# Interface Swaps in a Minibinder Against Spore-Associated Protein A

The target was spore-associated protein A from Kitasatospora.

Target sequence: MRGLVRRIAPVLAAVTMAGGVTLASATNASASGWGCSGNEVSGSPYALPATGTAFSYVHLYWDASTGENCAVNVKAGSLYGVSTYTGITLIECSQTVGGGACTAIDENDDWKDYSYYAGPVRVSAAGHCIGVVAETENTANISALWQSQAFHCG

Starting binder sequence: EEVELDILIGNNNTIFSIKAKVKEEEVEEVAKEFIEEVVEKEGLSEKQKEKLLEDLERAMEHFKEKKPKFLRIIFFIPKN

Here is the predicted structure of the unmutated complex.
Amino acid sequence: MRGLVRRIAPVLAAVTMAGGVTLASATNASASGWGCSGNEVSGSPYALPATGTAFSYVHLYWDASTGENCAVNVKAGSLYGVSTYTGITLIECSQTVGGGACTAIDENDDWKDYSYYAGPVRVSAAGHCIGVVAETENTANISALWQSQAFHCG
Amino acid sequence: EEVELDILIGNNNTIFSIKAKVKEEEVEEVAKEFIEEVVEKEGLSEKQKEKLLEDLERAMEHFKEKKPKFLRIIFFIPKN
């Protein structure tokens, strides 16, 4: 029953540690979220799917002190706490002007069955655009997909 | 000489992909053929096709400068 939807299979991304942590109250820890540091960027979060009941949200952060971009794909609603295929890829684009294609010069991904979130994934992209690809399945294996243009260039 | 080419073309509903090992001089033509195939299969408009081809032209500038052995390009299908 795998209609016209294709999953993204990142090629040979180095597997990094999945930094899954529970929700934190605002104490001495930054409320940046899910292992990301810095400030959530304008336009974030991004719903999967873009309209209707969200399966998940992509949260995107930028840390000005390190020049690091960080992303997570966080399960939502009835899928929160339910193991389904959940993935996030964060890409450093060669492009420095947004609105077009993203040619990858670095990328990091995290794609597995998750109950709470995928990520965090990080790239250093100071002076470059980034790109994001994300997917979340529901329990009937219907996919919600989201892919950005080259954006957040700077 | 040969480049491992990985192209994604997609939007919020569908992502098409191709992976191929091609000669350096054939990269742009292979990518263009794939864009045109997606345009036909999805019934994309001429404006959408023109945008994708323009994005390809910009992506080829990076490829020609760096000449990487592995090239991954992600195209977003523009909305109307």
């Amino acid at each position: 029953m795998r209609g016209l939807v294709r999953r993204i299979a990142p090629v040979l991304a180095a597997v990094t540690m999945a930094g899954g942590v529970t929700l934190a109250s605002a104490t001495n820890a930054s409320a940046s979220g899910w292992g990301c540091s810095g400030n959530e960027v304008s336009g974030s979060p991004y719903a999967l799917p873009a309209t209707g009941t969200a399966f998940s949200y992509v949260h995107l952060y930028w840390d000005a002190s390190t020049g690091e971009n960080c992303a997570v794909n966080v399960k939502a609603g009835s899928l929160y706490g339910v193991s389904t295929y959940t993935g996030i890829t964060l890409i450093e684009c060669s492009q420095t002007v947004g609105g077009g294609a993203c040619t990858a010069i670095d990328e990091n991904d995290d794609w597995k069955d998750y109950s709470y979130y995928a990520g965090p994934v990080r790239v250093s992209a100071a002076g470059h655009c980034i790109g994001v690809v994300a997917e979340t399945e529901n329990t009937a294996n219907i996919s919600a997909l989201w892919q950005s243009q080259a954006f957040h260039c700077g | 000489e040969e480049v491992e080419l990985d192209i994604l073309i997609g939007n919020n509903n569908t992502i098409f992909s191709i992976k191929a090992k091609v000669k350096e001089e054939e990269v742009e033509e292979v990518a263009k053929e794939f864009i045109e195939e997606v345009v036909e299969k999805e019934g994309l408009s001429e404006k959408q096709k023109e945008k994708l081809l323009e994005d390809l032209e910009r992506a080829m500038e990076h490829f020609k400068e760096k000449k990487p052995k592995f090239l991954r390009i992600i195209f977003f299908i523009p909305k109307n």

All structures and binding effects described here were computed, and none should be taken as an experimental observation.

## The third strand and the second helix

The first mutant carried the binder swaps F70Y+F75Y, both in the third strand. Phe70 had no lasting contact with the target, whereas Phe75 rested against target Ala101 and hydrogen-bonded through its backbone to target Gln147. Computed binding fell sharply, and the starting design remained the baseline. The mutant could not be placed reliably on the target. An added hydroxyl may have fitted badly at position 75, although neither swap was tested alone.

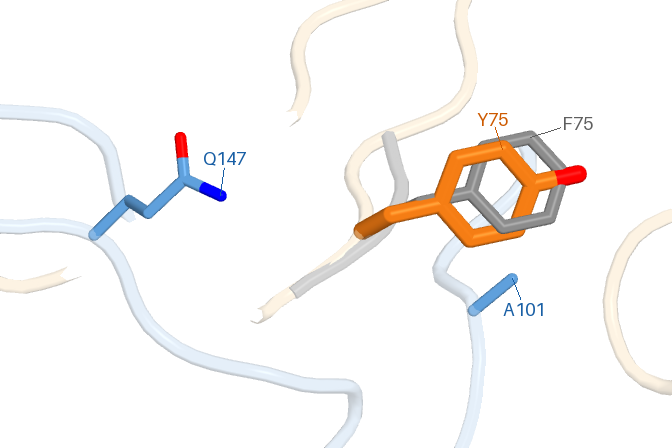
F75Y beside target Ala101 and Gln147, with the old side chain in gray, the new one in orange and target residues in blue. Dashes in these pictures mark polar contacts in a single prediction; the text follows the consensus of the predictions, so the two can differ.

N11H+F75L altered the same Phe75 together with Asn11, a binder loop residue that grazed target Gln147. This was a far poorer predicted binder, with no dependable bound arrangement. Both mutants had lost Phe75, which suggested a need for its unmodified ring, but the accompanying swaps could have contributed.

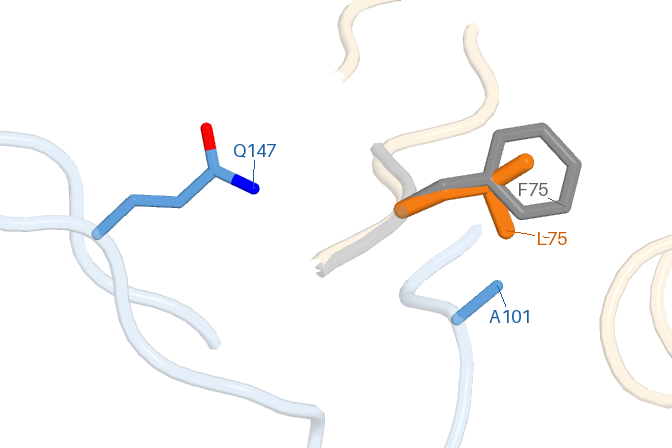
F75L laid onto the baseline pose, with target Ala101 and Gln147.

In the binder's second helix, K51L replaced a lysine that hydrogen-bonded to the backbone of target Gly99. Computed binding was essentially unchanged, and the swap was not kept. Leu51 made no persistent contact, while binder Arg72 settled against target Ala104. The lost bond was probably worth little, as is common for a flexible lysine competing with water.

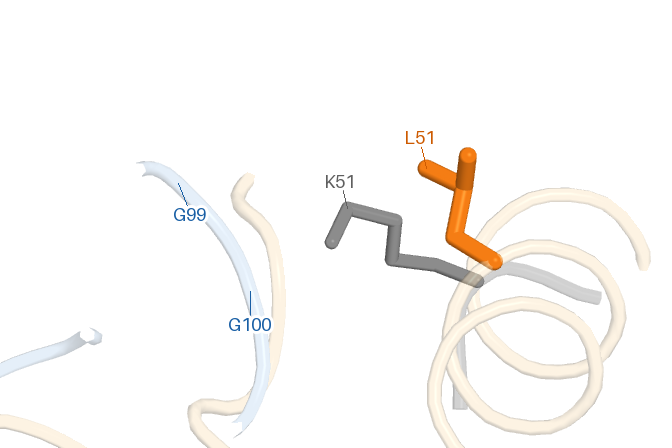
K51L near target Gly99 and Gly100.

I73K changed a third-strand isoleucine that lightly touched target Ala101, Cys102 and Thr103. Computed binding went down steeply, and no reliable complex emerged. Such faint contacts hardly explained the loss. Isoleucine's branched, nonpolar side chain may instead have held the strand in shape in a way that lysine could not.

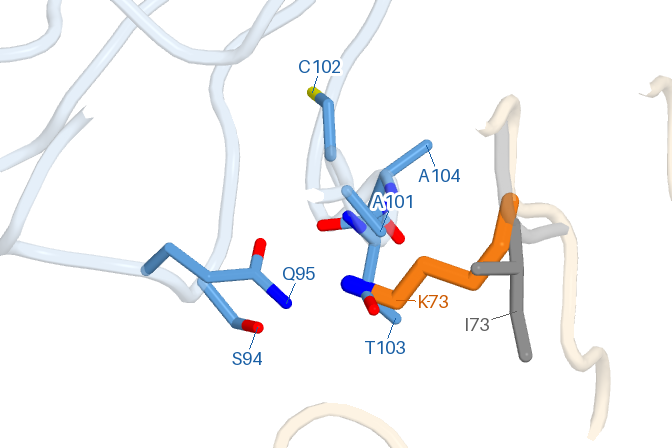
I73K laid onto the baseline pose, near target Ala101, Cys102 and Thr103.

One position along, I74L replaced a residue that lay against target Ile91, Val133 and Gln147 and shared a backbone hydrogen bond with target Cys102. The mutant was a better predicted binder and became the baseline. Leu74 kept all these contacts, and binder Asn11 gained a backbone-to-backbone bond with target Gln147. Leucine branches farther from the main chain than isoleucine, which may have suited this largely hydrophobic patch and let the binder loop settle closer.

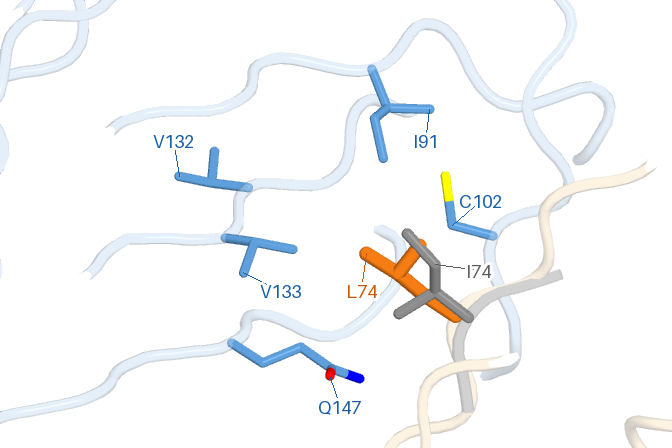
I74L among target Ile91, Cys102, Val133 and Gln147.

N12E+D55E combined a loop swap with one in the second helix. Binder Asn12 had leaned on and hydrogen-bonded to target Trp146, and binder Asp55 had touched target Gly100. Computed binding went down, so the pair was set aside. Glu12 still met Trp146 but lost the hydrogen bond, while Glu55 kept its contact and also reached target Ala101, bonding to its backbone. The loss at Trp146 may have outweighed that gain, though the two effects could not be separated.

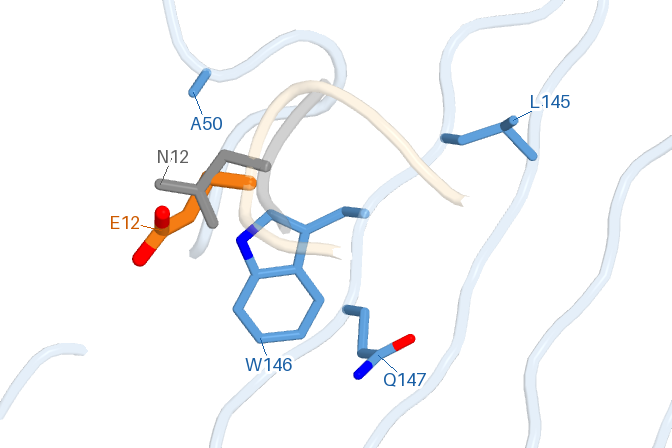
N12E with target Ala50, Leu145, Trp146 and Gln147.

D55T changed only the aspartate next to target Gly100. The result was a much poorer predicted binder that lacked a well-defined position on the target. Threonine is uncharged and branches close to the backbone, so it may have disturbed the helix or fitted poorly against the target's glycine-rich loop.

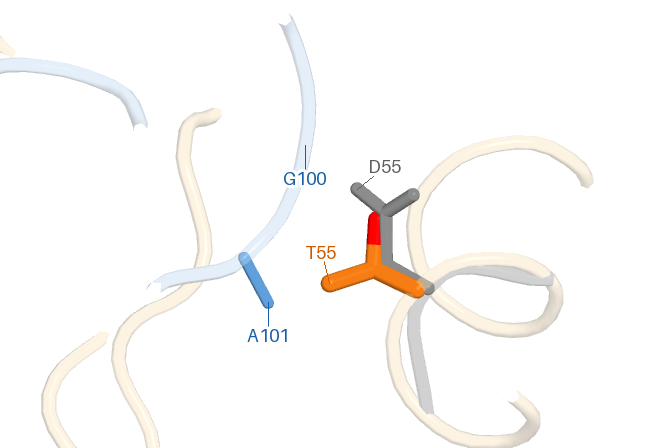
D55T laid onto the baseline pose, beside target Gly100 and Ala101.

## The second strand, the helices and the interface rim

S17P introduced proline into the binder's second strand, where Ser17 had no regular target partner. Computed binding rose, and the swap joined I74L in the baseline. The binder shifted on the target, with Pro17 just brushing target Val5. That contact seemed too slight to explain the gain, which may have come from the altered placement.

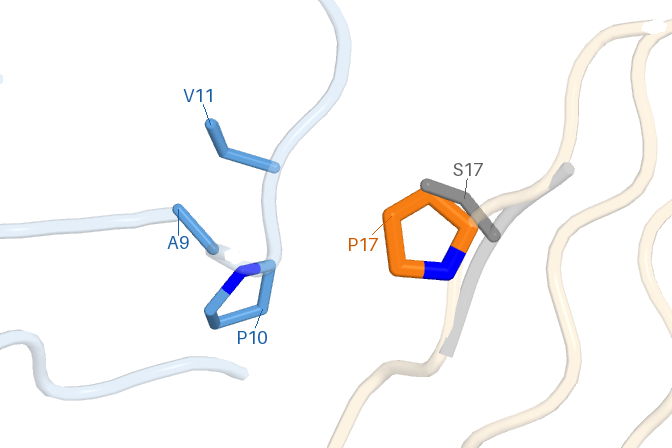
S17P with the old binder laid onto the new pose, near target Ala9, Pro10 and Val11.

E33L+I73L replaced Glu33, a first-helix residue with no sustained target contact, and Ile73, which now rested on target Thr103. This mutant was a poorer predicted binder and was dropped. Leu33 found no partner and Leu73 still met Thr103, although the binder moved. The contacts offered no clear cause, but a strand preference for isoleucine at position 73 would fit both this result and I73K.

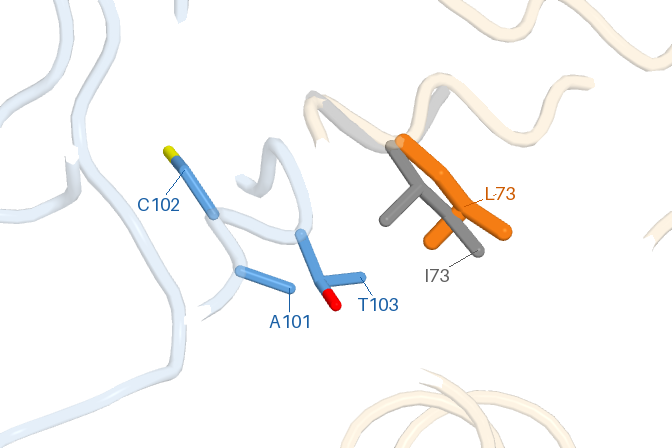
I73L beside target Ala101, Cys102 and Thr103.

In I18F+H62Y, the second-strand Ile18 had lacked a stable target contact, while the second-helix His62 had touched target Ser94. Computed binding went up, and both swaps were carried forward. Phe18 stayed out of the interface, but Tyr62 covered target Ser94, Thr103 and Ile105. Binder Asp55 now met target Ala101 and bonded to its backbone, whereas binder Asn12 lost contact with target Ala50 and binder Lys51 lost its bond to target Gly99. The larger ring at position 62 plausibly filled the surface better, though Phe18 could have helped from within the fold.

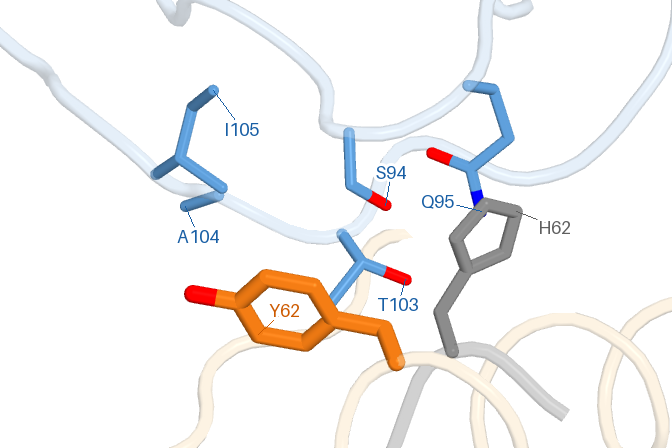
H62Y with target Ser94, Thr103 and Ile105.

Y62F removed the hydroxyl from the ring spanning target Ser94, Thr103 and Ile105. Computed binding held level, and the baseline kept tyrosine. Phe62 touched the same residues, implying that the ring mattered more than its hydroxyl.

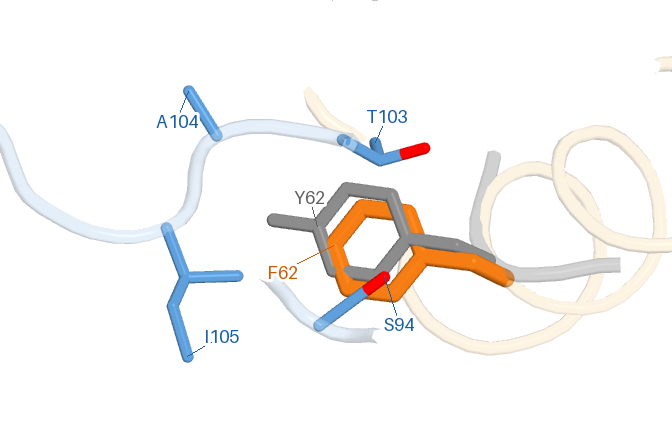
Y62F against target Ser94, Thr103, Ala104 and Ile105.

R58E+F70K changed Arg58 in the second helix and Phe70 in the third strand, neither of which consistently touched the target. The pair made a better predicted binder and entered the baseline. Glu58 only skimmed target Gln95, Lys70 had no steady partner, and binder Arg72 ceased to rest on target Ala104. These contacts did not account for the improvement, and a more favorable surface charge was only one possibility.

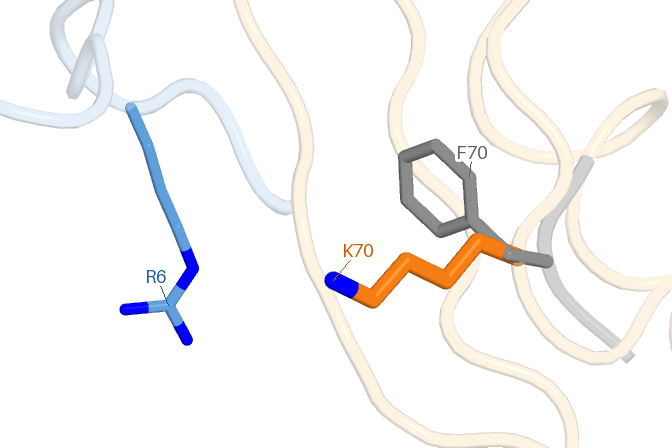
F70K shown with target Arg6.

P17Q+Y62F replaced binder Pro17, then in glancing contact with target Leu4, Val5 and Arg6, and binder Tyr62, still on target Ser94, Thr103 and Ile105. The mutant was a comparable predicted binder and was not adopted. Gln17 formed a main-chain hydrogen bond with Arg6, and Phe62 preserved the ring's contacts. Proline thus appeared dispensable, despite its earlier advantage over serine.

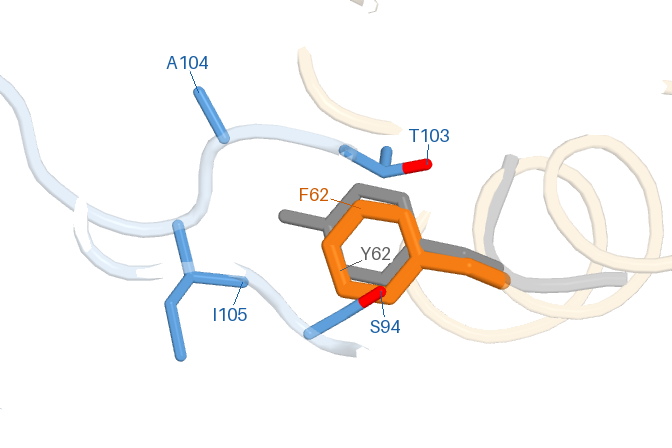
Y62F near target Ser94, Thr103 and Ile105.

## The strands and their polar partners

L8Q+P17E changed that proline along with the first-strand Leu8, which sat against target Ile8 and Val133. Computed binding barely moved, leaving the baseline in place. Gln8 hydrogen-bonded to target Gln147, as did the backbone of binder Gly10, and Glu17 grazed target Leu4 and Arg6. Binder Ile15 parted from target Leu145. New polar bonds may have roughly repaid the lost hydrophobic contact.

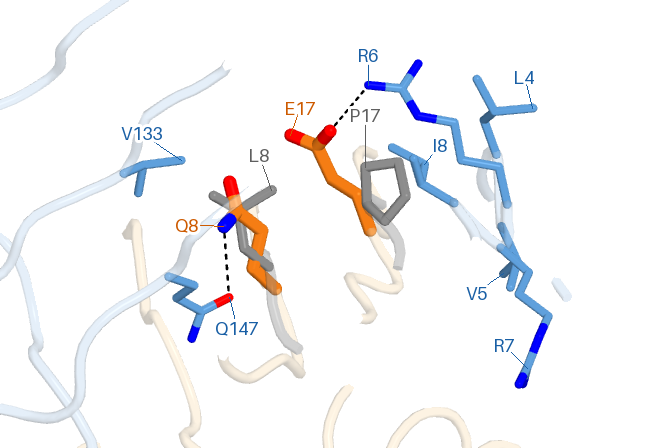
L8Q+P17E with target Leu4, Arg6, Ile8, Val133 and Gln147.

R72T+F75W altered two third-strand residues. Binder Arg72 had paired its backbone with target Ala104, lain against target Glu107 and formed salt bridges with both Glu107 and target Asp109. Binder Phe75 had still engaged target Ala101 and Gln147. Computed binding dropped markedly. Thr72 kept the backbone pairing, touched Ala104 and Glu107 and hydrogen-bonded to the latter, but the salt bridges were gone. Trp75 retained the phenylalanine's contacts. The binder also shifted, bringing its Glu58 onto target Gln95 and its Leu74 onto target Gly131 while drawing its Phe76 off target Gln147. Either the lost charge or the bulkier ring could have been responsible.

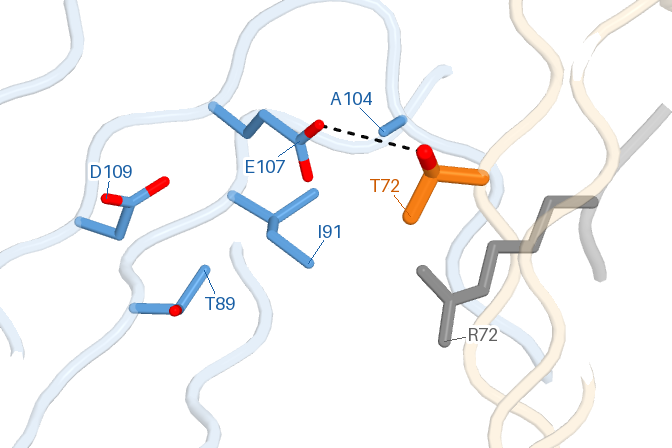
R72T with target Ala104, Glu107 and Asp109.

R72H changed the same salt-bridging arginine on its own. Computed binding stayed about the same, and arginine was retained. His72 kept the backbone bond to target Ala104, rested against it and hydrogen-bonded to target Glu107. The salt bridges therefore seemed unnecessary, which pointed to Trp75 as the likelier liability in the preceding mutant without clearing Thr72.

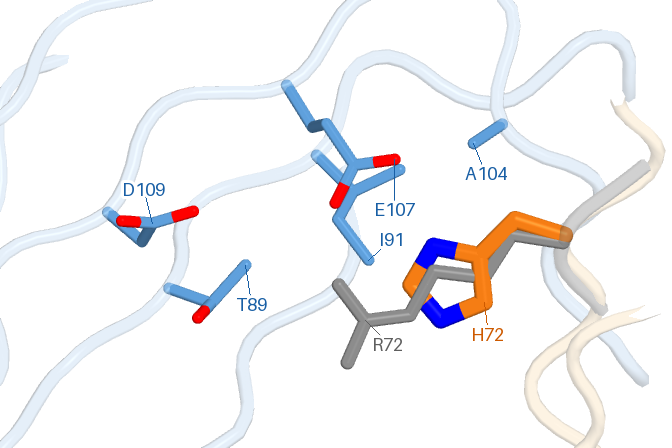
R72H with target Ala104, Glu107 and Asp109.

## The interface as a whole

The best design in the series carried S17P+I18F+R58E+H62Y+F70K+I74L. It was a far better predicted binder than the start, and its interface was modelled with confidence.

Final binder sequence: EEVELDILIGNNNTIFPFKAKVKEEEVEEVAKEFIEEVVEKEGLSEKQKEKLLEDLEEAMEYFKEKKPKKLRILFFIPKN

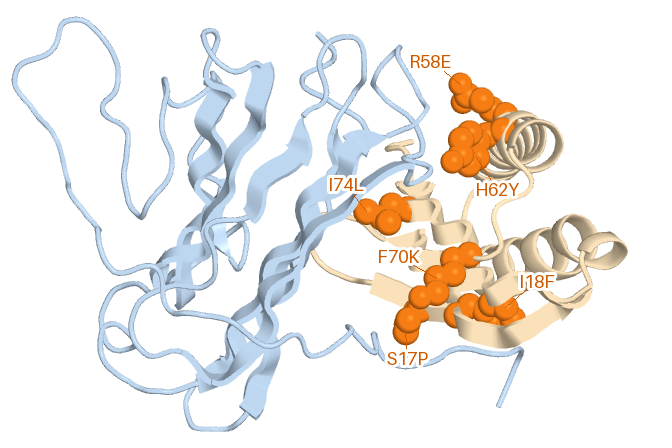
The final complex, with the target in pale blue, the binder in pale orange and side chains that differ from the start as orange spheres.

The predictions favored a binder anchored by its third strand, with backbone hydrogen bonds from positions 72, 74 and 75 to target Ala104, Cys102 and Gln147. Along that strand they preferred leucine at 74 for the hydrophobic patch, isoleucine at 73 and, less certainly, phenylalanine at 75, while arginine or histidine served at 72. In the second helix they favored aspartate at 55 and tyrosine or phenylalanine at 62. Binder Asn11, Asn12, Ile15 and Phe76 completed the interface along target Leu145 to Gln149, and binder positions 8 and 17 tolerated the polar replacements tried.

The predictions argued most directly against lysine at 73 and threonine at 55. On the weaker evidence of paired swaps, they also discouraged tyrosine, leucine or tryptophan at 75, and the combinations N12E+D55E and E33L+I73L.